# Antibody substitutions against a bacterial SMI1/KNR4 family protein

Target, a bacterial SMI1/KNR4 family protein: MAPNDIATIESALGFFLPKSYVDVVTNYPAELANTEAPDFGLFDDPTLIIDANRTVRTDGYCGEPWPDQYVIIGENGCGDYYVVTKNATQFSVGFADHEAMECNPFASNLDEFVAKLIVEQNGG

Starting antibody Fv, numbered sequentially along each chain: VH: EVQLVESGGGVVQPGRSLRLSCAASEFTFSFYNMHWVRQAPGKGLEWVALIRYDGSKKYYADSVKGRFTISRDNSKNTLYLQMNSLRAEDTAVYYCAREADGPFETDDPREVWGQGTTVTVSS VL: EIVMTQSPAFMSATPGDKVNISCKASQDILRYVNWYQQKPGEAAIFIIQEAATLQPGISPRFSGSGYGTDFTLTINNIESEDAAYYFCLQDFTNAKTFGGGTKVEIK

Predicted starting complex, target first:
Amino acid sequence: MAPNDIATIESALGFFLPKSYVDVVTNYPAELANTEAPDFGLFDDPTLIIDANRTVRTDGYCGEPWPDQYVIIGENGCGDYYVVTKNATQFSVGFADHEAMECNPFASNLDEFVAKLIVEQNGG
Amino acid sequence: EVQLVESGGGVVQPGRSLRLSCAASEFTFSFYNMHWVRQAPGKGLEWVALIRYDGSKKYYADSVKGRFTISRDNSKNTLYLQMNSLRAEDTAVYYCAREADGPFETDDPREVWGQGTTVTVSS
Amino acid sequence: EIVMTQSPAFMSATPGDKVNISCKASQDILRYVNWYQQKPGEAAIFIIQEAATLQPGISPRFSGSGYGTDFTLTINNIESEDAAYYFCLQDFTNAKTFGGGTKVEIK
């Protein structure tokens, strides 16, 4: 993802993306780039990021208001979202479960998140 | 208190080699990316190199690429800079620095610098 | 490699002045500029993160602004203790780049 893509996302959403997240997507992991992960894992498309984050803030999520602190960075293809916390300087990655309407820990940081996605893409 | 202590500076002739060390204490060294920054006498700051917290990625300024190697030993809480084919323009005070923020949850996200070690390359 | 151009290289100020230091990037780096203060013979001190975020323990007389390629460090109500070199650093790419520095003297 290019620098102008980040500016487009931030302008569209009205808030800054966390730096560690920006670092990952502007240096998108090569192990994920030729997999389904850009669509079903870690988003690499500004449109997907903007649309997902706007939709939940406009329409809510599973009948509930979306917590403002959560930023969607990807999805699993089943209606669940991977999230990071707005304004955080360090990151755990959360999992917003569409059935339970909870945000649960998924990974302790973005490196662990990416590693988990790579394992999934390799048939783990 | 978080501390970074550089050592290994000295006076060497052009074309020779020198290895700098940076001893880290009072924090979890393996959670942080580390940098070398240098400053020639009477000049500004120049970023030299970066090593990822796990040693998996290394990045260099164009001025030192191919001559300098950054490394770390997380079991010894020590950062290194191997400087080969030294030139007069490498004369500087060399600082090690702990990068602010990072991919790990930590109670101390501050950037921290050492006091520096002096390298003089002179015939 | 991204080039960071600071101006002015040198300035003299009177206590109480408002001082602006400019840093320009050779390409768009969003908000990812950091600012440092360095007094002679000392290691640099981190003062502003990501264009505008004041670091803990740093006087609120310091502020930063800018986005894209043009960035400014502002020192309000300058004091004699603020005499130092000031450097910007781009933190957008993996290889980092300092600006050339600005020496600030107080009359």

All structures and binding effects here are computed, not measured.

## CDR-L1 and CDR-H3

Candidate 1: how do heavy Pro109→Ile, light Leu30→Tyr and light Tyr32→Gly compare with the start?

Prediction: The modelled interface deteriorates sharply, and the starting design stays. No reliable pose emerges. Light Leu30 lay against target Ile6, and light Tyr32 against target Lys19 and Val22. Glycine removes that ring, plausibly the main cost, since heavy Pro109 only grazed the target.

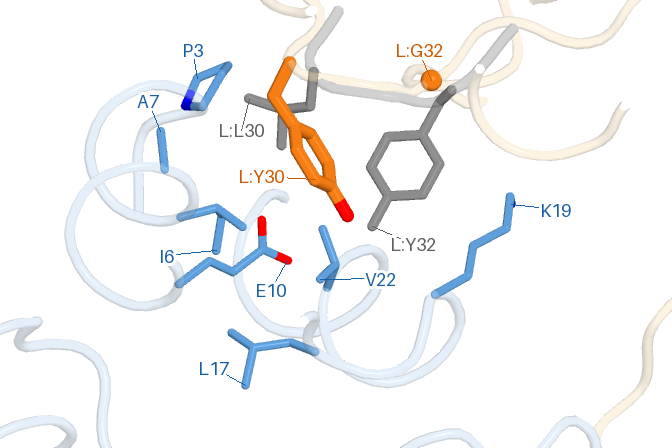
Light Leu30→Tyr and Tyr32→Gly near target Ile6, Lys19 and Val22, with old side chains gray, new ones orange and target residues blue. Only one of the repeated predictions is pictured each time, with dashes for its possible hydrogen bonds; only those that persist from model to model count as bonds in the text.

Candidate 2: what follows from heavy Asp101→Glu, light Asp28→Phe and light Leu30→Ile?

Prediction: This is expected to be a stronger binder and becomes the best design so far. Light Asp28 merely brushed target Asn4, whereas phenylalanine covers Pro3, Asn4 and Ala7. Light Ile30 adds target Pro3 to the Ile6 contact. Heavy Glu101 makes no lasting contact, and as the pose shifts, heavy Tyr53 loses its hydrogen bond to target Asp111. Nonpolar coverage of the target's first helix probably outweighs that loss.

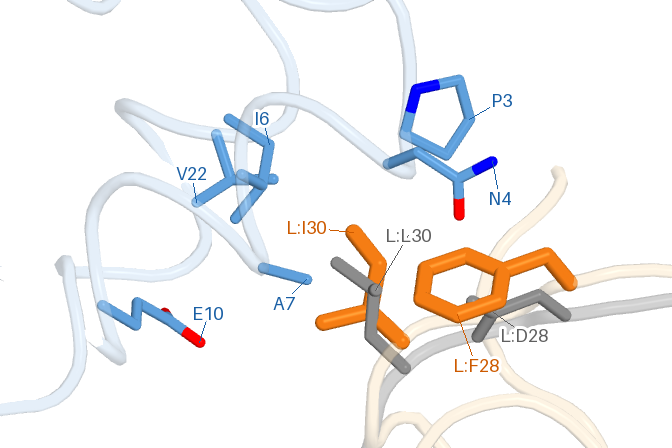
Light Leu30→Ile and Asp28→Phe near target Pro3, Asn4, Ile6 and Ala7.

Candidate 3: what about heavy Pro103→Gly, heavy Pro109→Ala and light Tyr32→Phe?

Prediction: The candidate is predicted to bind better, and all three carry forward. Both prolines had little or no contact. Now the heavy Gly103 backbone hydrogen-bonds to target Asn109, and heavy Ala109 meets target Thr89, perhaps because CDR-H3 bends more freely. Light Phe32 keeps tyrosine's contacts with target Lys19 and Val22, so the hydroxyl looks dispensable.

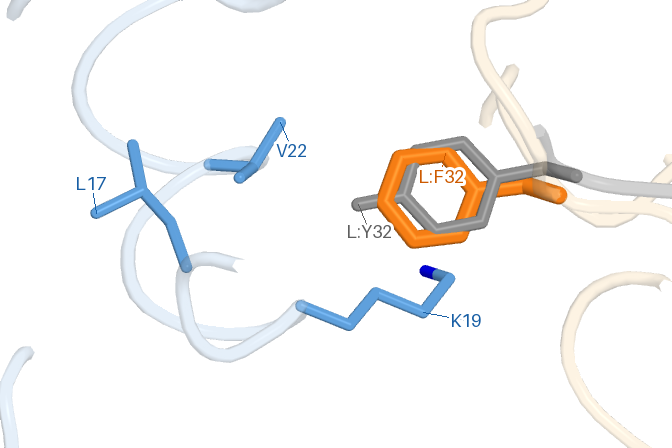
Light Tyr32→Phe beside target Leu17, Lys19 and Val22.

## The CDR3 loops and their neighbours

Candidate 4: how do heavy Gly102→Phe, light Arg31→Phe and light Phe92→Leu fare?

Prediction: Binding is predicted to be much worse, so candidate 3 stays. No dependable pose forms. Light Arg31 had a salt bridge to target Glu10, a contact with Phe16 and a hydrogen bond to the Leu17 backbone. Phenylalanine can supply neither polar interaction. Crowding near target Phe91 by heavy Phe102, or losing the light Phe92 ring against target Pro3, may also contribute.

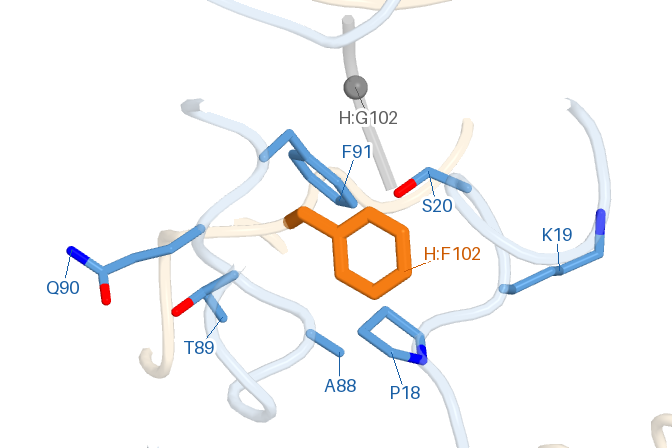
Heavy Gly102→Phe, overlaid on the earlier pose, near target Thr89, Gln90 and Phe91.

Candidate 5: what do heavy Glu105→Pro and light Ala95→Pro do?

Prediction: The modelled interface improves, making this the best design so far. Heavy Glu105 rested against target Gln90, while the compact proline ring sits against Phe91 and Ser92, possibly a snugger fit to that loop. Light 95 has no persistent contact before or after, so any contribution would be indirect.

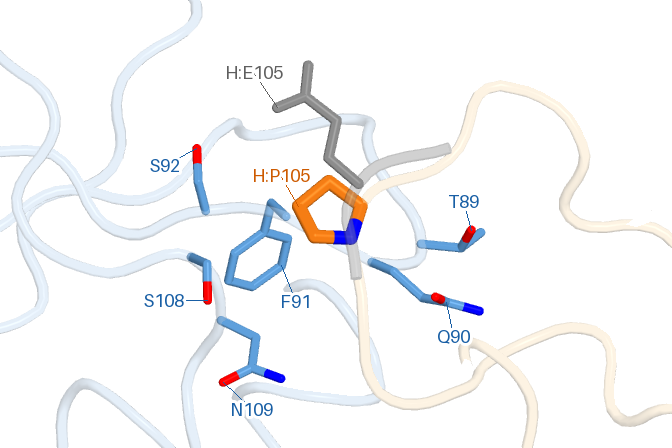
Heavy Glu105→Pro beside target Gln90, Phe91 and Ser92.

Candidate 6: how does the design respond to light Phe32→Trp and light Asp91→Glu?

Prediction: It is expected to be a weaker binder, and candidate 5 stands. Tryptophan reaches the same target residues, Lys19 and Val22. Light Glu91 keeps the backbone hydrogen bond to target Lys19 but no longer nestles against it, and light Phe92 loses target Thr26. The larger side chains may disturb the local fit.

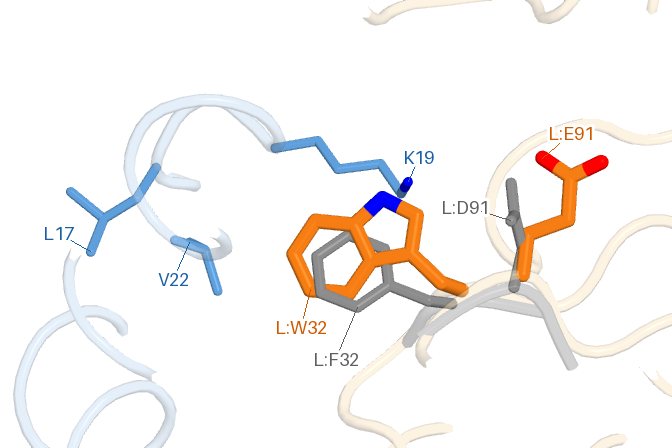
Light Phe32→Trp and Asp91→Glu near target Lys19 and Val22.

Candidate 7: what comes of heavy Glu101→Asn, heavy Pro105→Phe and light Phe28→Asp?

Prediction: The modelled interface deteriorates greatly, and none is kept. Heavy 101 stays marginal, while heavy Phe105 trades proline's contacts with target Phe91 and Ser92 for a glancing touch on Thr89. Light Asp28 retains target Pro3 but loses Asn4 and Ala7, and heavy Tyr53 lets go of target Asp111. Losses at several separate patches probably add up.

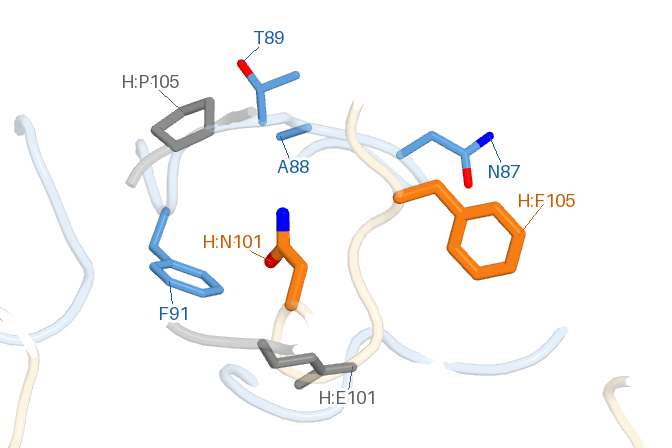
Heavy Pro105→Phe and Glu101→Asn near target Ala88, Thr89 and Phe91, with the old binder overlaid on the new pose.

Candidate 8: what is the effect of heavy Glu101→Arg, heavy Phe104→Leu and light Ile30→Trp?

Prediction: This is expected to be a far weaker binder and is dropped. Its placement is uncertain. Tryptophan may not fit where light Ile30 met target Pro3 and Ile6. Leucine removes the heavy Phe104 ring from target Ser108 and Asn109, and arginine brings positive charge near target Lys19. Any of these could be responsible.

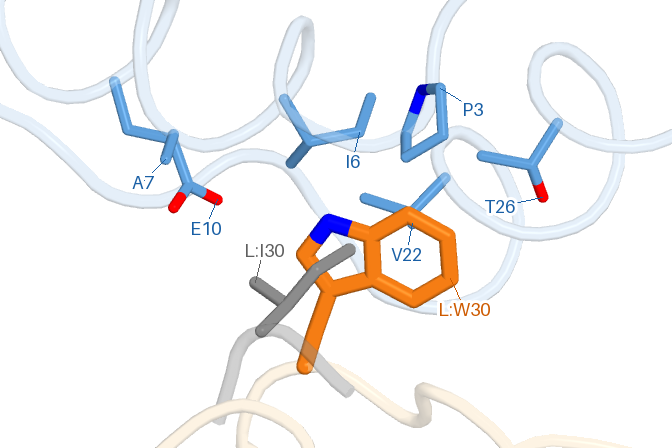
Light Ile30→Trp near target Pro3, Ile6 and Val22.

Candidate 9: where do heavy Pro105→Ser, light Phe32→Trp and light Asp91→Tyr lead?

Prediction: The candidate is predicted to bind worse, leaving candidate 5 in place. Heavy Ser105 gives up target Ser92 but hydrogen-bonds to the Phe91 backbone, and heavy Thr106 gains a backbone bond with target Thr89. Both light substitutions preserve their contacts. However, heavy Tyr53 loses its close fit against target Asp111, and light Phe92 again loses target Thr26. Tryptophan, shared with candidate 6, is a suspect.

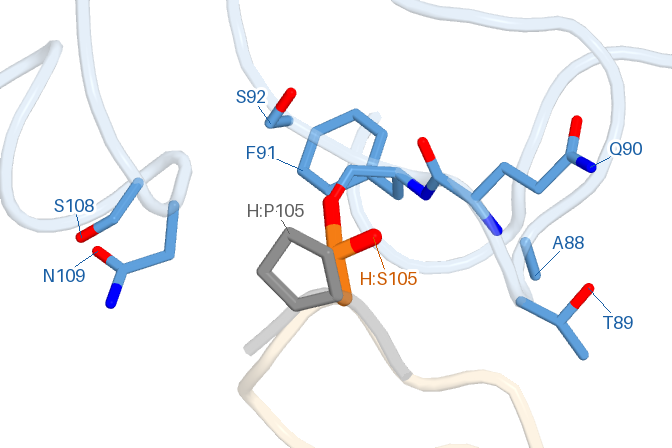
Heavy Pro105→Ser beside target Thr89, Phe91 and Ser92.

## Around the target's charged residues

Candidate 10: how do heavy Arg52→Tyr, heavy Glu101→Asn and light Phe28→Asp perform?

Prediction: The modelled interface deteriorates, so they are discarded. In CDR-H2, neutral tyrosine cannot replace the salt bridge from heavy Arg52 to target Asp111, and heavy Tyr53 also loosens there. Light Asp28 again touches only target Pro3, while heavy Asn101 skims target Lys19. The lost charge pair and helix coverage are both plausible causes.

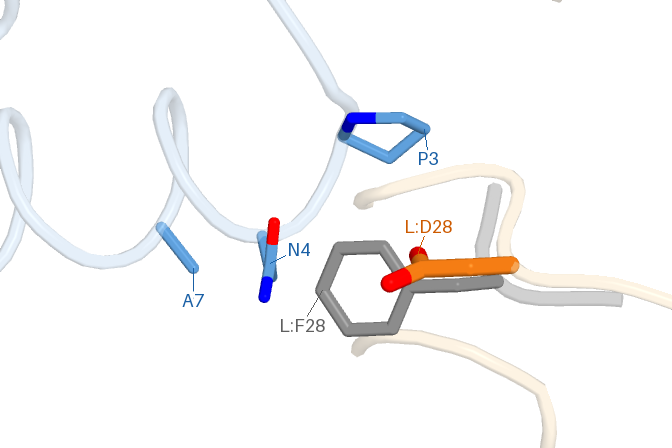
Light Phe28→Asp beside target Pro3, Asn4 and Ala7.

Candidate 11: what happens with light Ile30→Leu and light Arg31→Lys?

Prediction: Much worse binding is predicted, and neither is retained. No trustworthy pose is found. Leucine served at light 30 in the starting design, so suspicion falls on lysine. It keeps the charge but lacks arginine's broad guanidinium group, which may be needed to engage target Glu10 and the Leu17 backbone together.

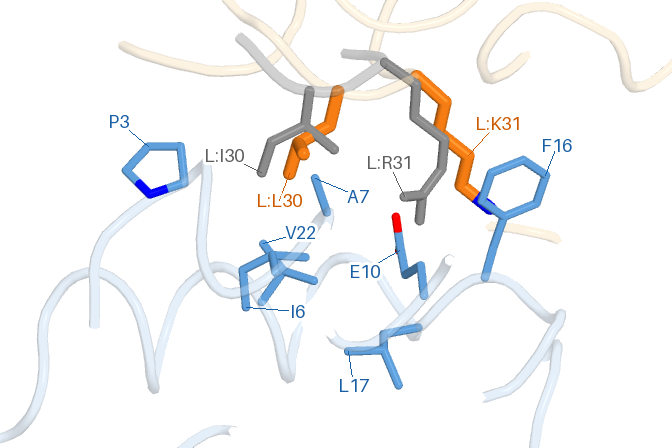
Light Ile30→Leu and Arg31→Lys near target Ile6, Glu10, Phe16 and Leu17.

Candidate 12: and light Arg31→Met with light Phe92→Ser?

Prediction: The pair is expected to make a much weaker binder and is set aside. The pose is unresolved. Methionine offers length but no charge for target Glu10, while serine removes the ring that lay against target Pro3 and Thr26. Both losses could matter.

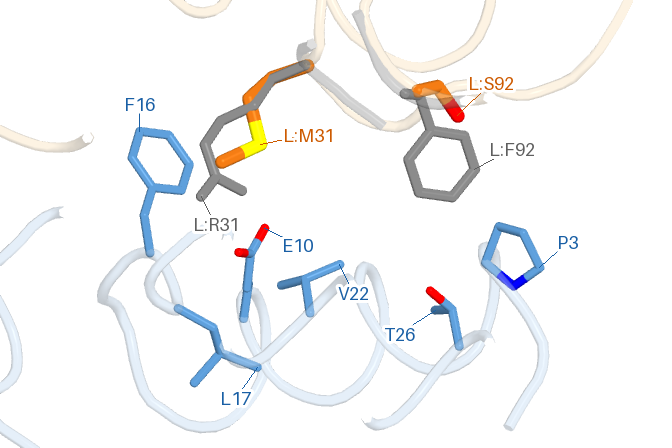
Light Arg31→Met and Phe92→Ser, overlaid on the earlier pose, near target Pro3, Glu10 and Thr26.

Candidate 13: what results from heavy Tyr32→Phe, heavy Glu101→Lys and light Phe32→Leu?

Prediction: The modelled interface deteriorates severely, and candidate 5 remains. No convincing pose appears. Heavy Tyr32 had no stable contact to lose. Likelier causes are heavy Lys101 repelling target Lys19, echoing the arginine in candidate 8, and the loss of the light Phe32 ring against target Lys19 and Val22.

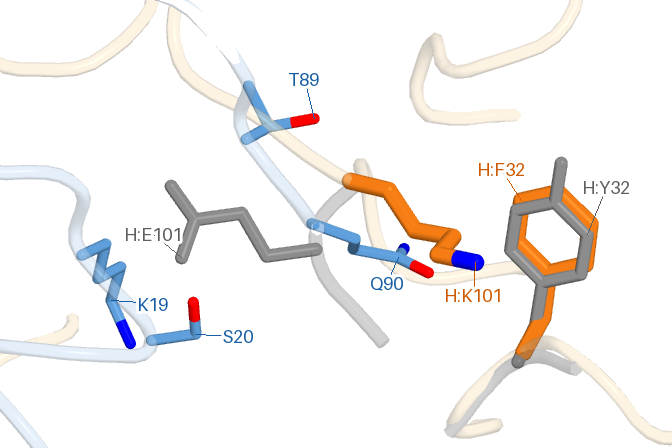
Heavy Glu101→Lys and Tyr32→Phe, overlaid on the earlier pose, near target Lys19, Ser20 and Gln90.

Candidate 14: what do heavy Pro105→Ala, light Arg31→Ile and light Phe32→Tyr change?

Prediction: The design is predicted to bind far worse and is not kept. It cannot be placed reliably. Tyrosine was tolerated at light 32 earlier, and alanine offers target Phe91 and Ser92 less surface than proline. The chief suspect is isoleucine, which forfeits the light Arg31 bonds to target Glu10 and Leu17.

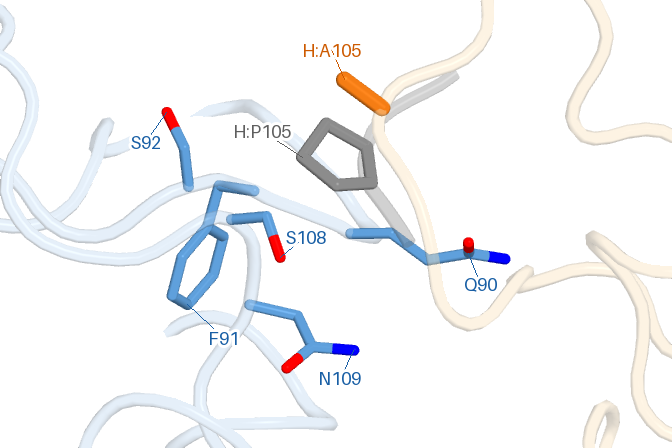
Heavy Pro105→Ala, overlaid on the earlier pose, near target Gln90, Phe91 and Ser92.

## CDR-H3 and the target loop around Phe91

Candidate 15: how do heavy Gly102→Ala, heavy Pro105→Asp and light Ile29→Val fare?

Prediction: This is expected to be a stronger binder, and it replaces candidate 5. Heavy Ala102 reaches target Phe91, where glycine had no lasting contact. Heavy Asp105 exchanges proline's nonpolar contacts for hydrogen bonds to the target Phe91 and Ser92 backbone and the Ser92 side chain, and also touches Gln90. A short carboxylate seems well suited to those donors. Heavy Thr106 gains a backbone bond with target Thr89, while light 29 stays out of contact.

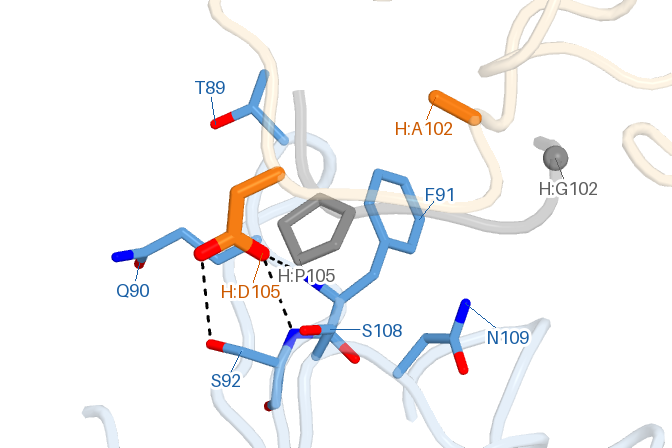
Heavy Pro105→Asp and Gly102→Ala near target Gln90, Phe91 and Ser92.

## What this target wants from a binder

Candidate 15, which builds on candidates 2, 3 and 5, is the overall best. It is predicted to bind far better than the start, with a confidently modelled interface.

Its sequence: VH: EVQLVESGGGVVQPGRSLRLSCAASEFTFSFYNMHWVRQAPGKGLEWVALIRYDGSKKYYADSVKGRFTISRDNSKNTLYLQMNSLRAEDTAVYYCAREAEAGFDTDDAREVWGQGTTVTVSS VL: EIVMTQSPAFMSATPGDKVNISCKASQFVIRFVNWYQQKPGEAAIFIIQEAATLQPGISPRFSGSGYGTDFTLTINNIESEDAAYYFCLQDFTNPKTFGGGTKVEIK

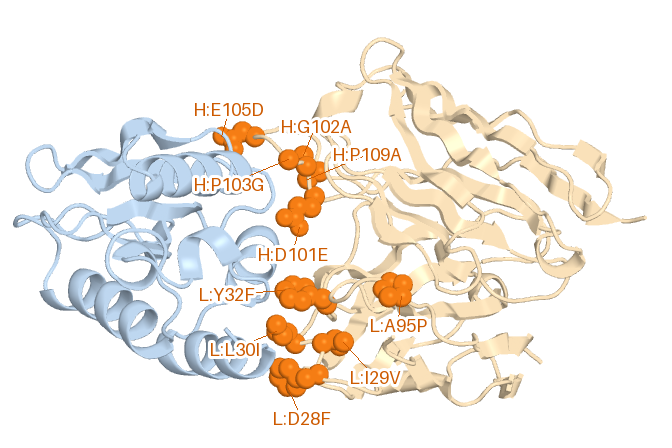
The final complex, with the target pale blue, the binder pale orange and side chains that differ from the start as orange spheres.

Substitutions always came in groups, so individual preferences are inferences. The predictions favor arginine at light 31 for target Glu10, Phe16 and Leu17, with framework light Tyr67 also bonding to Glu10. At target Asp111, they favor heavy Arg52 and Tyr53. Around the target's helices, they favor nonpolar side chains: light Phe28, Ile30 and Phe92 around target Pro3, and light Phe32 against Lys19 and Val22, with light Asp91 alongside.

In CDR-H3, they favor acidic heavy Glu101 near target Lys19, small heavy Ala102 and Gly103, aromatic heavy Phe104 against target Ser108, and heavy Asp105 accepting hydrogen bonds from the target's Phe91 loop.

They argue against replacing light Arg31, even with lysine, or putting positive charge at heavy 101. Large rings at light 30, heavy 102 or heavy 105, and either tryptophan or a nonaromatic residue at light 32, also appear only in candidates predicted to bind worse.